Our target today is a cell wall galactomannoprotein from Nectriaceae, and our binder is a 65-residue minibinder.

Target sequence: MHFKILAFIVAALAAAAQAEHSAQNIVSSLSKVSGLVRAATKTADSIGGNSYRGAVPRLVINTRNIIGLLTGEVQNSLAGLGSIGGDNDDEDICEAFNKFTKTQTKFLGTIASKGDVLTGGPAELVIANILHALKGGVDGVAAGVIDGAPTCQTAAANKKALDEALDEALESIS

Starting binder sequence: SYEELLKAFKKAMLDLIKERIAFLEAKIASPKTSKEQKKANKKSIKYLEKAQKAVEELYEELMAQ

Modelled complex:
């Protein structure tokens, strides 16, 4: 009786510590990718006129790095999150995801504003392809937050906003 | 240099597209993949092959300037 109760308490304490560590990793990695998205937004904003020739290649490289973080570090951290997280852990993840969503939708809106410049040549299909890849990374992170931070009330609305921003960006260059 | 930027861009895109094609081919080969998803994955591969050509075309266009 006491041995089984003690083993359960020790296992519960170890799992709680692991969940807190995983939540901090998620917040840190979401902040890191948000920084890359802000830098990519500056690149996207510079598209036009004589800056097209440098900005499009840089944007592709920037966005590939964002995709790499989303599909690797961020999604792996979210997949490691157990059901034993507390409301405080969910709140921190939720806030980081709110900030990521705002930053990511601004990036996508900036790309959408360049639709006229990006349409009509091989850049159109190149950018459309990188945005489709970005959608996969974003969807995986959103699903991970919804599943791993179930008390985050804004997560579903954030996913919808990201989906709409991606669809609008893709439509603007079609 | 600008040429180095363009080479990095081309490599980055072609590597990403190859990884995505390899992922989709693995999904098509899986017995867990539905017939409908298998068909959709094959369409996605054709789109990616067109994107490979667009990467090459953009690269050549920018290099020629």

Every structure and every outcome here is computed, including the verdict on whether a change helps, hurts or leaves binding alone; nothing has been measured.

## Round 1: positions 48 and 61

We begin on the binder's second helix with two mutations together, leucine 48 to alanine and glutamate 61 to arginine. The predicted effect is neutral, so the running best stays as it is. Leu48 only grazes the target's Asn129, and Ala48 does the same. Glu61 sits at the edge of the target's Pro122, and so does Arg61. Both positions are peripheral, which probably explains why even a reversed charge changes so little.

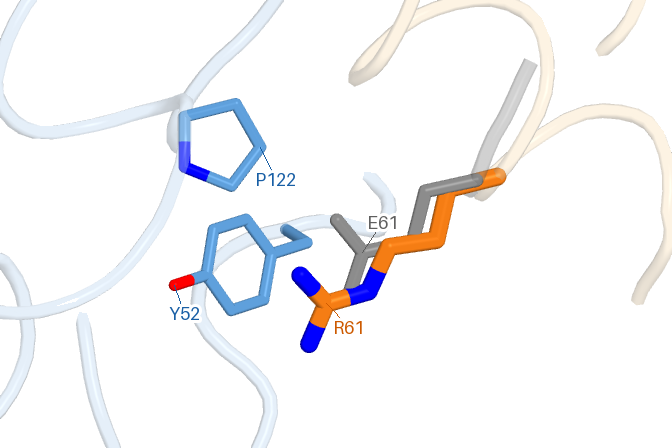
Glutamate 61 to arginine, with the old side chain in gray, the new one in orange, and the target's Tyr52 and Pro122 in blue. Dashes in these pictures mark polar contacts in a single prediction; the text goes by what most predictions agree on, which may be fewer bonds.

## Round 2: positions 47 and 58

Still on helix 2, we take tyrosine 47 to alanine and leucine 58 to valine. The predicted effect is strongly negative, and neither mutation is kept. Tyr47 lies against the target's Leu125, Asn129 and His132; Ala47 holds none of them. Leu58 covers Pro122, Ala123 and Val126, while Val58 keeps only Pro122. Elsewhere, the binder's Tyr2 loses its hydrogen bond to the backbone of the target's Arg53. Lost nonpolar contact is a likely cause, but the pair can't be separated.

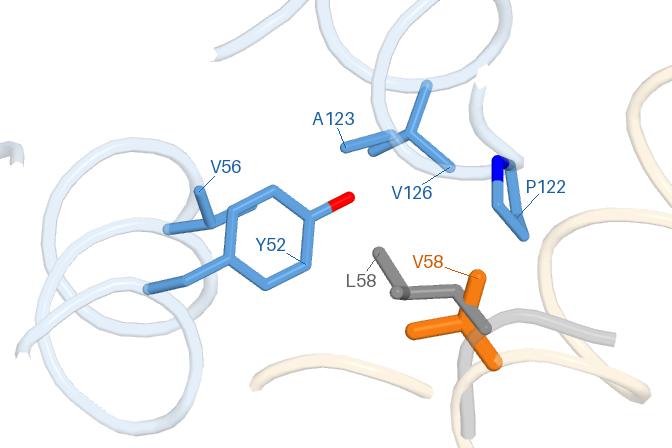
Leucine 58 to valine, shown with the target's Tyr52, Val56, Pro122, Ala123 and Val126.

## Round 3: position 57

One mutation now, glutamate 57 to alanine, also on helix 2. The predicted effect is positive, and alanine 57 enters the running best. Glu57 rests against the target's Pro122, and Ala57 touches the same residue, so the contact list alone doesn't show the gain. A reasonable inference is that proline offers a carboxylate no charge to pair with, and a small nonpolar side chain suits it better.

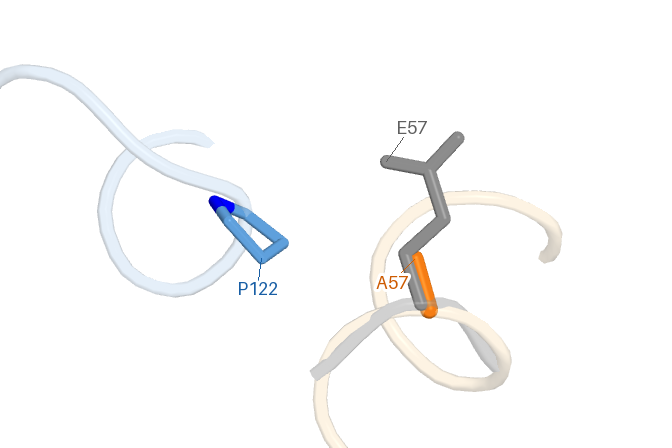
Glutamate 57 to alanine, facing the target's Pro122.

## Round 4: positions 16 and 58

Here leucine 16 on helix 1 becomes isoleucine, and leucine 58 becomes proline. The predicted effect is strongly negative, and the running best is unchanged. Before the change, Leu16 touches the target's Arg64, Ile130 and Ala133, and Leu58 covers Pro122, Ala123 and Val126. Afterwards the model can't place the binder reliably, so there are no new contacts to trust. Proline tends to disrupt a helix, which may well matter here, though the isoleucine isn't cleared.

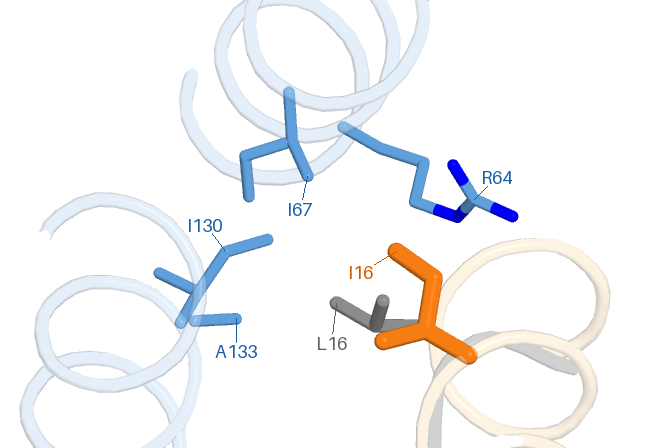
Leucine 16 to isoleucine, laid onto the earlier design's pose, with the target's Arg64, Ile67, Ile130 and Ala133.

## Round 5: position 51

Next, alanine 51 to glycine, in the middle of helix 2. The predicted effect is positive, and glycine 51 is carried forward. That may surprise you, because contact is lost: Ala51 sits on the target's Asn129, whereas Gly51 only brushes Leu125 and Asn129. The binder's Tyr47 picks up Asn129, while its Ala54 lets go of Pro122. One possible reading is that space is tight here and the smallest residue fits best.

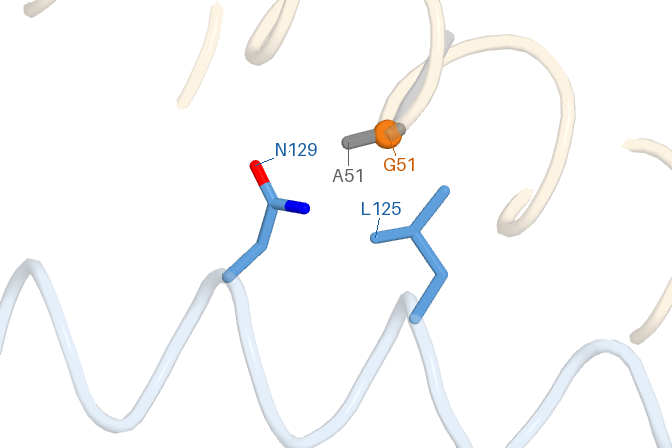
Alanine 51 to glycine, beside the target's Leu125 and Asn129.

## Round 6: position 12

Over to helix 1, and alanine 12 to phenylalanine. This time the predicted effect is negative, and alanine stays. Ala12 touches only the target's Arg64; Phe12 reaches Val60, Arg64 and Ile130. So we have more contact at the site and a worse prediction. Around it, the binder's Phe9 loses Ile61, Met13 loses Asn129, and Tyr2 trades Arg53 for Gly54. Perhaps the large ring forces its neighbors to shift.

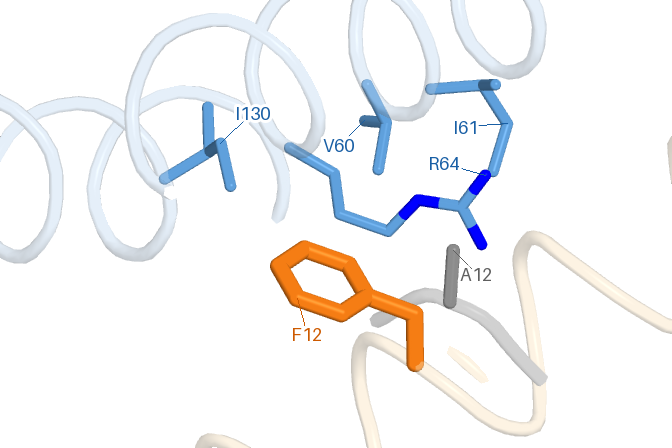
Alanine 12 to phenylalanine, among the target's Val60, Ile61, Arg64 and Ile130.

## Round 7: positions 16 and 47

Two mutations, one on each helix: leucine 16 to arginine and tyrosine 47 to asparagine. The predicted effect is strongly negative, and both are dropped. Leu16 starts on the target's Arg64, Ile130 and Ala133, and Tyr47 on Leu125, Asn129 and His132. The new complex has no dependable pose, so we can't say what replaces those contacts. Polar side chains probably suit these largely nonpolar surroundings poorly, but the round doesn't tell us which mutation does more harm.

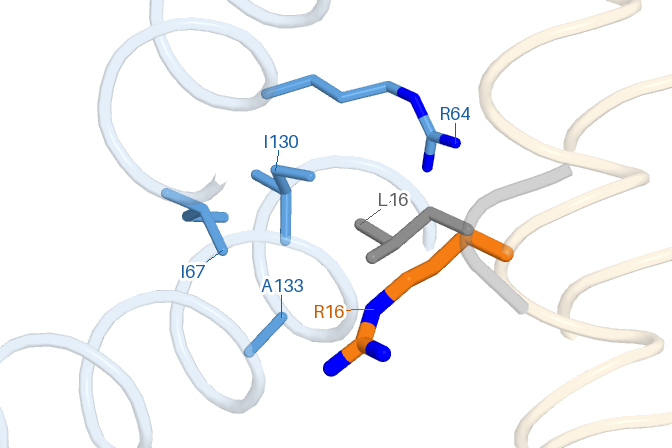
Leucine 16 to arginine, with the target's Arg64, Ile67, Ile130 and Ala133.

## Round 8: positions 9 and 62

Now phenylalanine 9 to leucine on helix 1, with leucine 62 to methionine near the end of helix 2. The predicted effect is neutral, and the running best stands. Phe9 spans the target's Pro57, Val60, Ile61 and Val126; Leu9 keeps only the first two. Met62 retains a backbone hydrogen bond to Arg53 and its contact with Pro57, and adds Tyr52 and Val56. Both replacements are still nonpolar, which may be why the pair is tolerated.

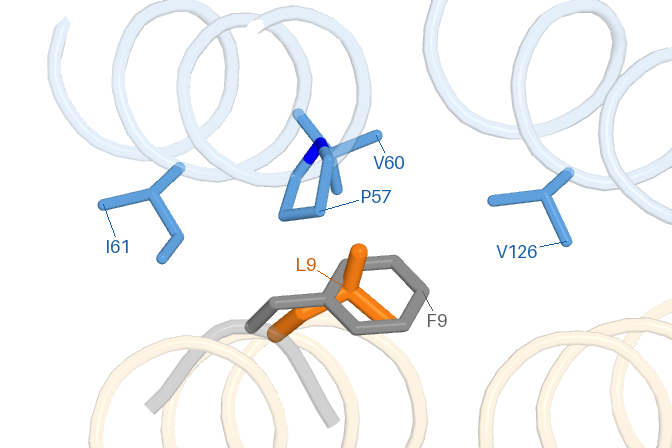
Phenylalanine 9 to leucine, against the target's Pro57, Val60, Ile61 and Val126.

## Round 9: position 2

At the start of helix 1, tyrosine 2 to lysine. The predicted effect is negative, and tyrosine is retained. Tyr2 lies on the target's Arg53, and its side chain hydrogen-bonds to that residue's backbone. Lys2 keeps no lasting contact with the target at all. Lysine and arginine are both positively charged, so repulsion is a plausible reason.

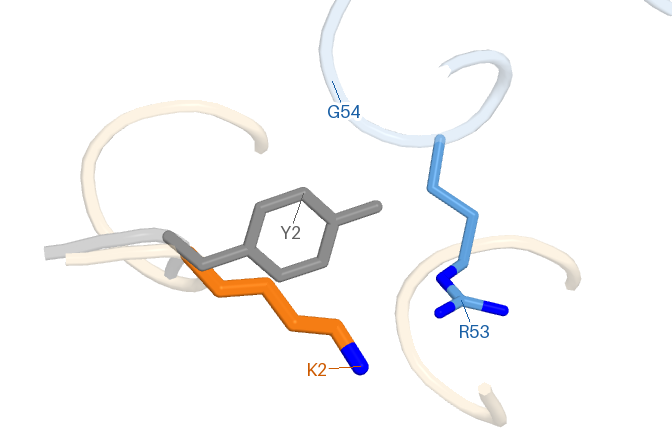
Tyrosine 2 to lysine, near the target's Arg53 and Gly54.

## Round 10: positions 47 and 48

Back to helix 2 for a pair of neighbors, tyrosine 47 to phenylalanine and leucine 48 to methionine. Positive is the predicted effect, and both mutations join the running best. Phe47 keeps Tyr47's contacts with the target's Leu125, Asn129 and His132 and adds Ala128. Met48, like Leu48, only skims Asn129. The less polar ring may suit this patch, but the two changes arrive together, so the credit stays shared.

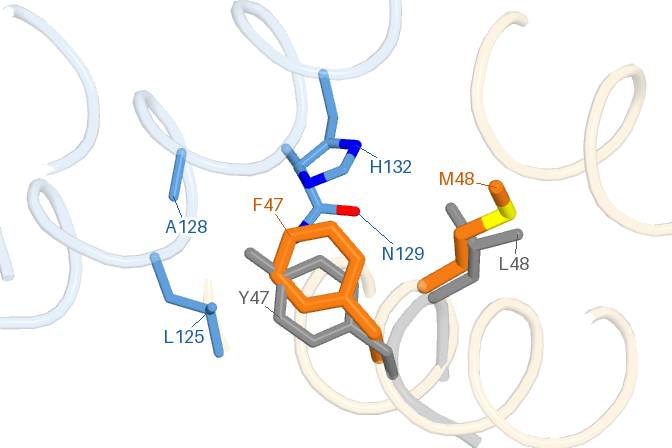
Tyrosine 47 to phenylalanine and leucine 48 to methionine, with the target's Leu125, Ala128, Asn129 and His132.

## Round 11: position 51

We return to position 51, with glycine 51 to asparagine. The predicted effect is strongly negative, so glycine stays. Asn51 actually makes firmer contact with the target's Leu125 and Asn129 than Gly51 does. The cost appears next door: the binder's Phe47 loses Leu125 and Ala128, and Leu16 loses Ile130. The added bulk may be pushing better contacts away.

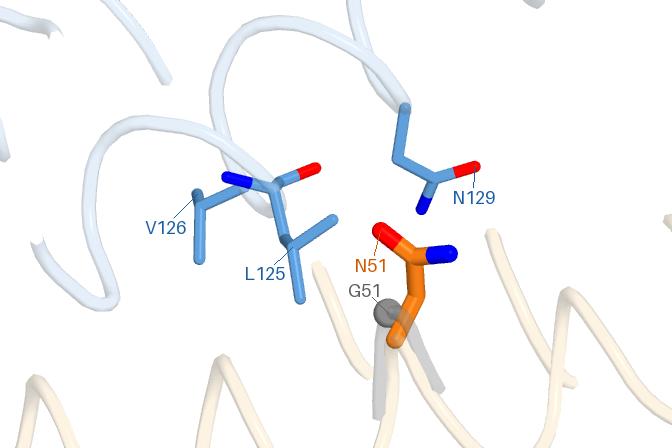
Glycine 51 to asparagine, beside the target's Leu125, Val126 and Asn129.

## Round 12: position 2

Position 2 again, this time tyrosine 2 to glutamate. The predicted effect is neutral, and tyrosine remains. Glu2 gives up the hydrogen bond to the backbone of the target's Arg53 but forms a salt bridge with that same residue. Opposite charges plausibly make up for what the tyrosine supplied. Elsewhere, the binder's Ala12 loses Arg64, Leu16 loses Ile130, and Gln65 loses its hydrogen bond to Arg53.

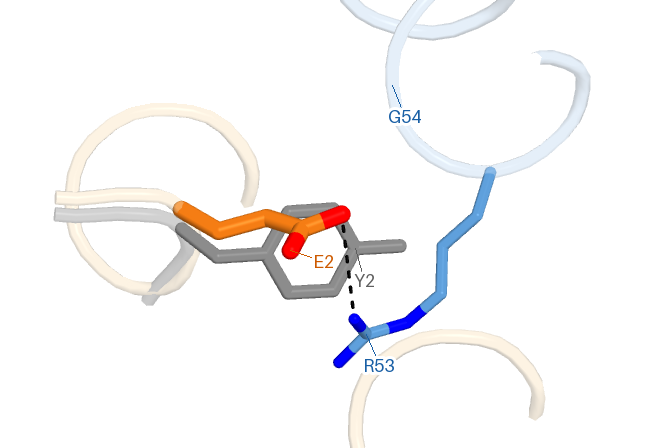
Tyrosine 2 to glutamate, near the target's Arg53 and Gly54.

## Round 13: positions 9 and 48

Phenylalanine 9 to tryptophan, together with methionine 48 to serine. The predicted effect is strongly negative, and neither is adopted. Trp9 holds the target's Pro57, Val60 and Ile61 but loses Val126. Ser48 skims Asn129 much as Met48 does. Further off, the binder's Leu5 loses Pro57 and Arg58, and Glu19 loses its salt bridge with Arg64. Tryptophan may be too large for the site, though serine's share is unknown.

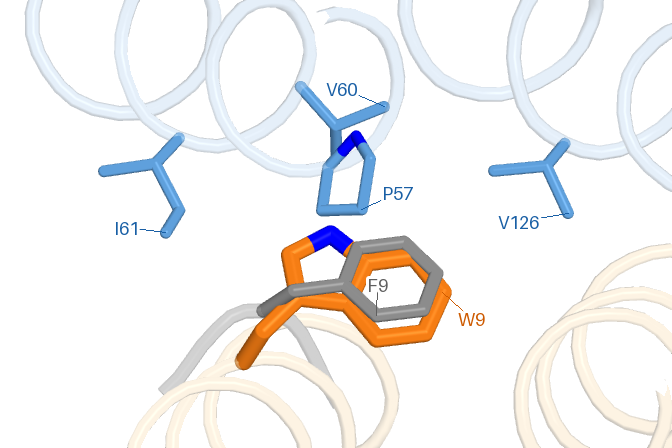
Phenylalanine 9 to tryptophan, against the target's Pro57, Val60, Ile61 and Val126.

## Round 14: position 12

Alanine 12 to glycine takes us back to helix 1. Its predicted effect is neutral, and alanine is kept. Ala12 touches the target's Arg64, while Gly12 meets the same residue through a backbone hydrogen bond. The binder's Glu19 loses its salt bridge with Arg64 and Leu16 loses Ile130, but Ala54 gains Pro122. These gains and losses may simply offset one another.

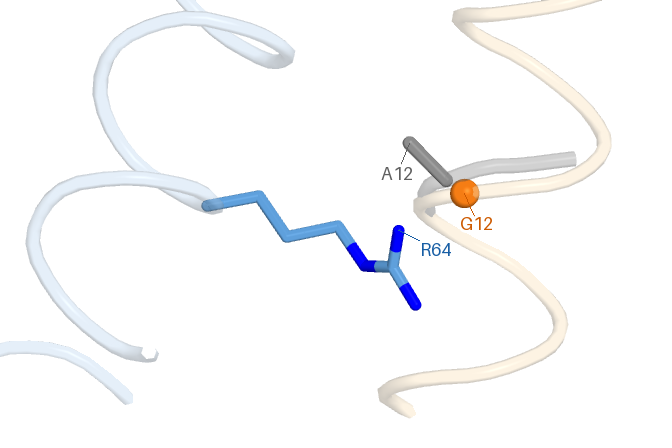
Alanine 12 to glycine, facing the target's Arg64.

## Round 15: position 55

A new position on helix 2: valine 55 to threonine. The predicted effect is neutral, and valine stays. Val55 sits on the target's Val126, which Thr55 only grazes, and the binder's Leu58 lets go of Val126 too. In return, Phe47's backbone hydrogen-bonds to Asn129, and Ala54 reaches Pro122. The two side chains are similar in size, which may limit the damage.

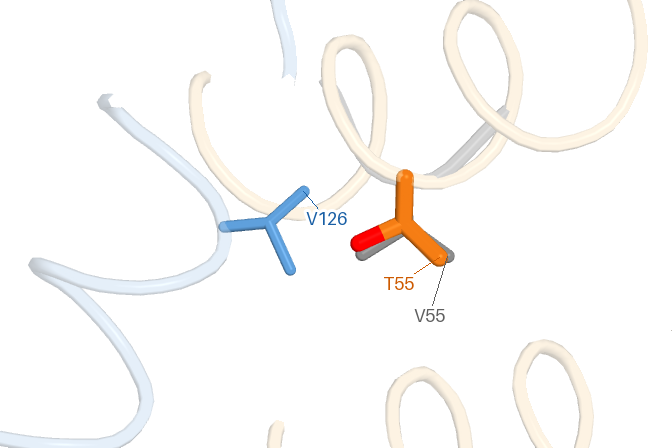
Valine 55 to threonine, beside the target's Val126.

## Round 16: position 6

On helix 1, leucine 6 to tyrosine. Again the predicted effect is neutral, and leucine is retained. Both side chains rest on the target's Pro57, a surface that can plausibly accept either an aliphatic or an aromatic partner. Yet the binder's Tyr2 loses both its contacts with Arg53, and Ala12 loses Arg64. Why those losses cost so little, the contacts don't say.

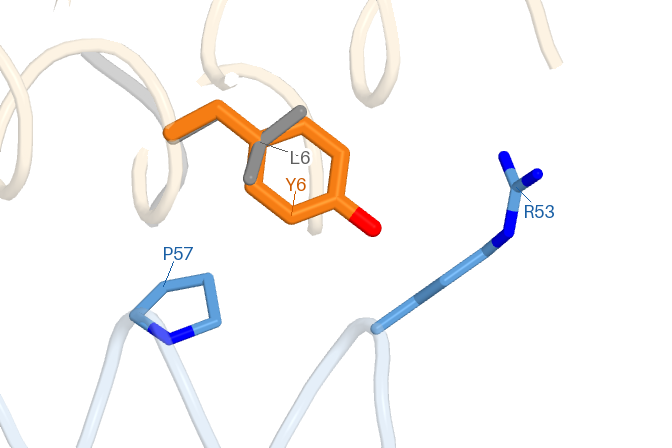
Leucine 6 to tyrosine, with the target's Arg53 and Pro57.

## Round 17: positions 12 and 51

Alanine 12 to arginine on helix 1, and glycine 51 to tyrosine on helix 2. The predicted effect is strongly negative, and the running best holds. Ala12 starts on the target's Arg64, and Gly51 lightly touches Leu125 and Asn129. With both mutations in, the binder has no trustworthy placement. Two large side chains replace two very small ones, so crowding is a fair guess, with the blame undivided.

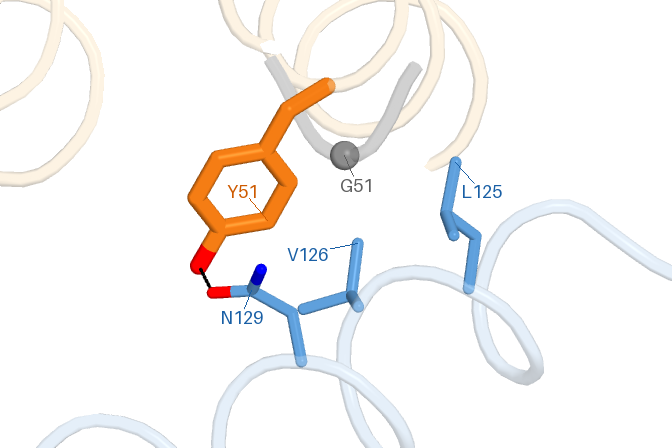
Glycine 51 to tyrosine, beside the target's Leu125, Val126 and Asn129.

## Round 18: positions 2 and 62

Tyrosine 2 to phenylalanine, paired with leucine 62 to phenylalanine. The predicted effect is neutral, and neither is taken up. Phe2 still lies on the target's Arg53 but loses the side-chain hydrogen bond. Phe62 keeps Arg53 and Pro57, adds Tyr52, and makes a backbone hydrogen bond to Arg53. Gains at one position may cover the loss at the other.

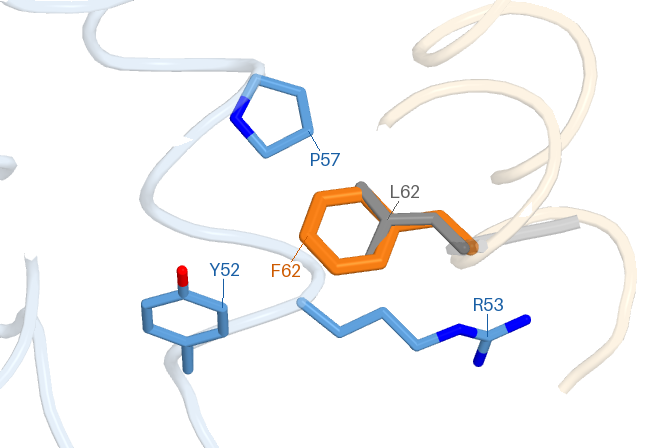
Leucine 62 to phenylalanine, with the target's Tyr52, Arg53 and Pro57.

## Where the design ends up

The overall best carries four mutations: glutamate 57 to alanine, alanine 51 to glycine, tyrosine 47 to phenylalanine and leucine 48 to methionine. Against the start, the combined predicted effect is strongly positive.

Final binder sequence: SYEELLKAFKKAMLDLIKERIAFLEAKIASPKTSKEQKKANKKSIKFMEKGQKAVEALYEELMAQ

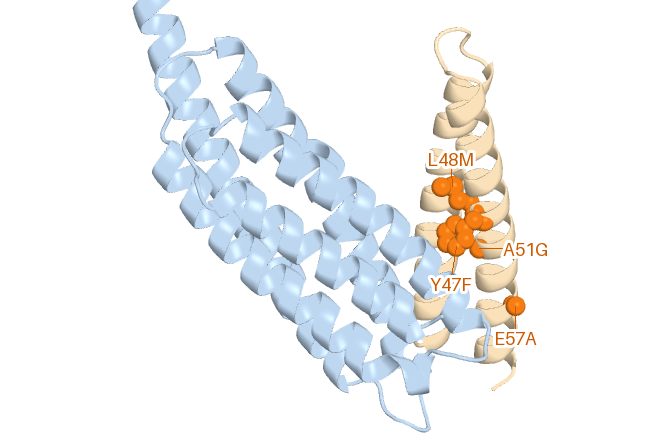
The whole final complex, target in pale blue and binder in pale orange, with the side chains that differ from the start as orange spheres.

## What this target wants from a binder

The predictions favor a mostly nonpolar face built from two helices. On helix 1, Phe9 covers the target's Pro57, Val60, Ile61 and Val126; leucine is tolerated there alongside another change, while tryptophan appears only in a pair that fares badly. Leu16 and Leu58 look best left as leucines, though every test of them comes in a pair. Position 47 favors a large aromatic over alanine or asparagine, again with that doubt.

Small residues matter too. Position 51 favors glycine, and the larger asparagine is strongly disfavored on its own. Position 12 accepts alanine or glycine but not phenylalanine. At 57, alanine is preferred to glutamate against Pro122.

Charge counts most clearly at the target's Arg53: tyrosine or glutamate serves at position 2, and lysine does not. So the predictions advise against bulk at 12 and 51, positive charge at 2, and polar replacements in the nonpolar core.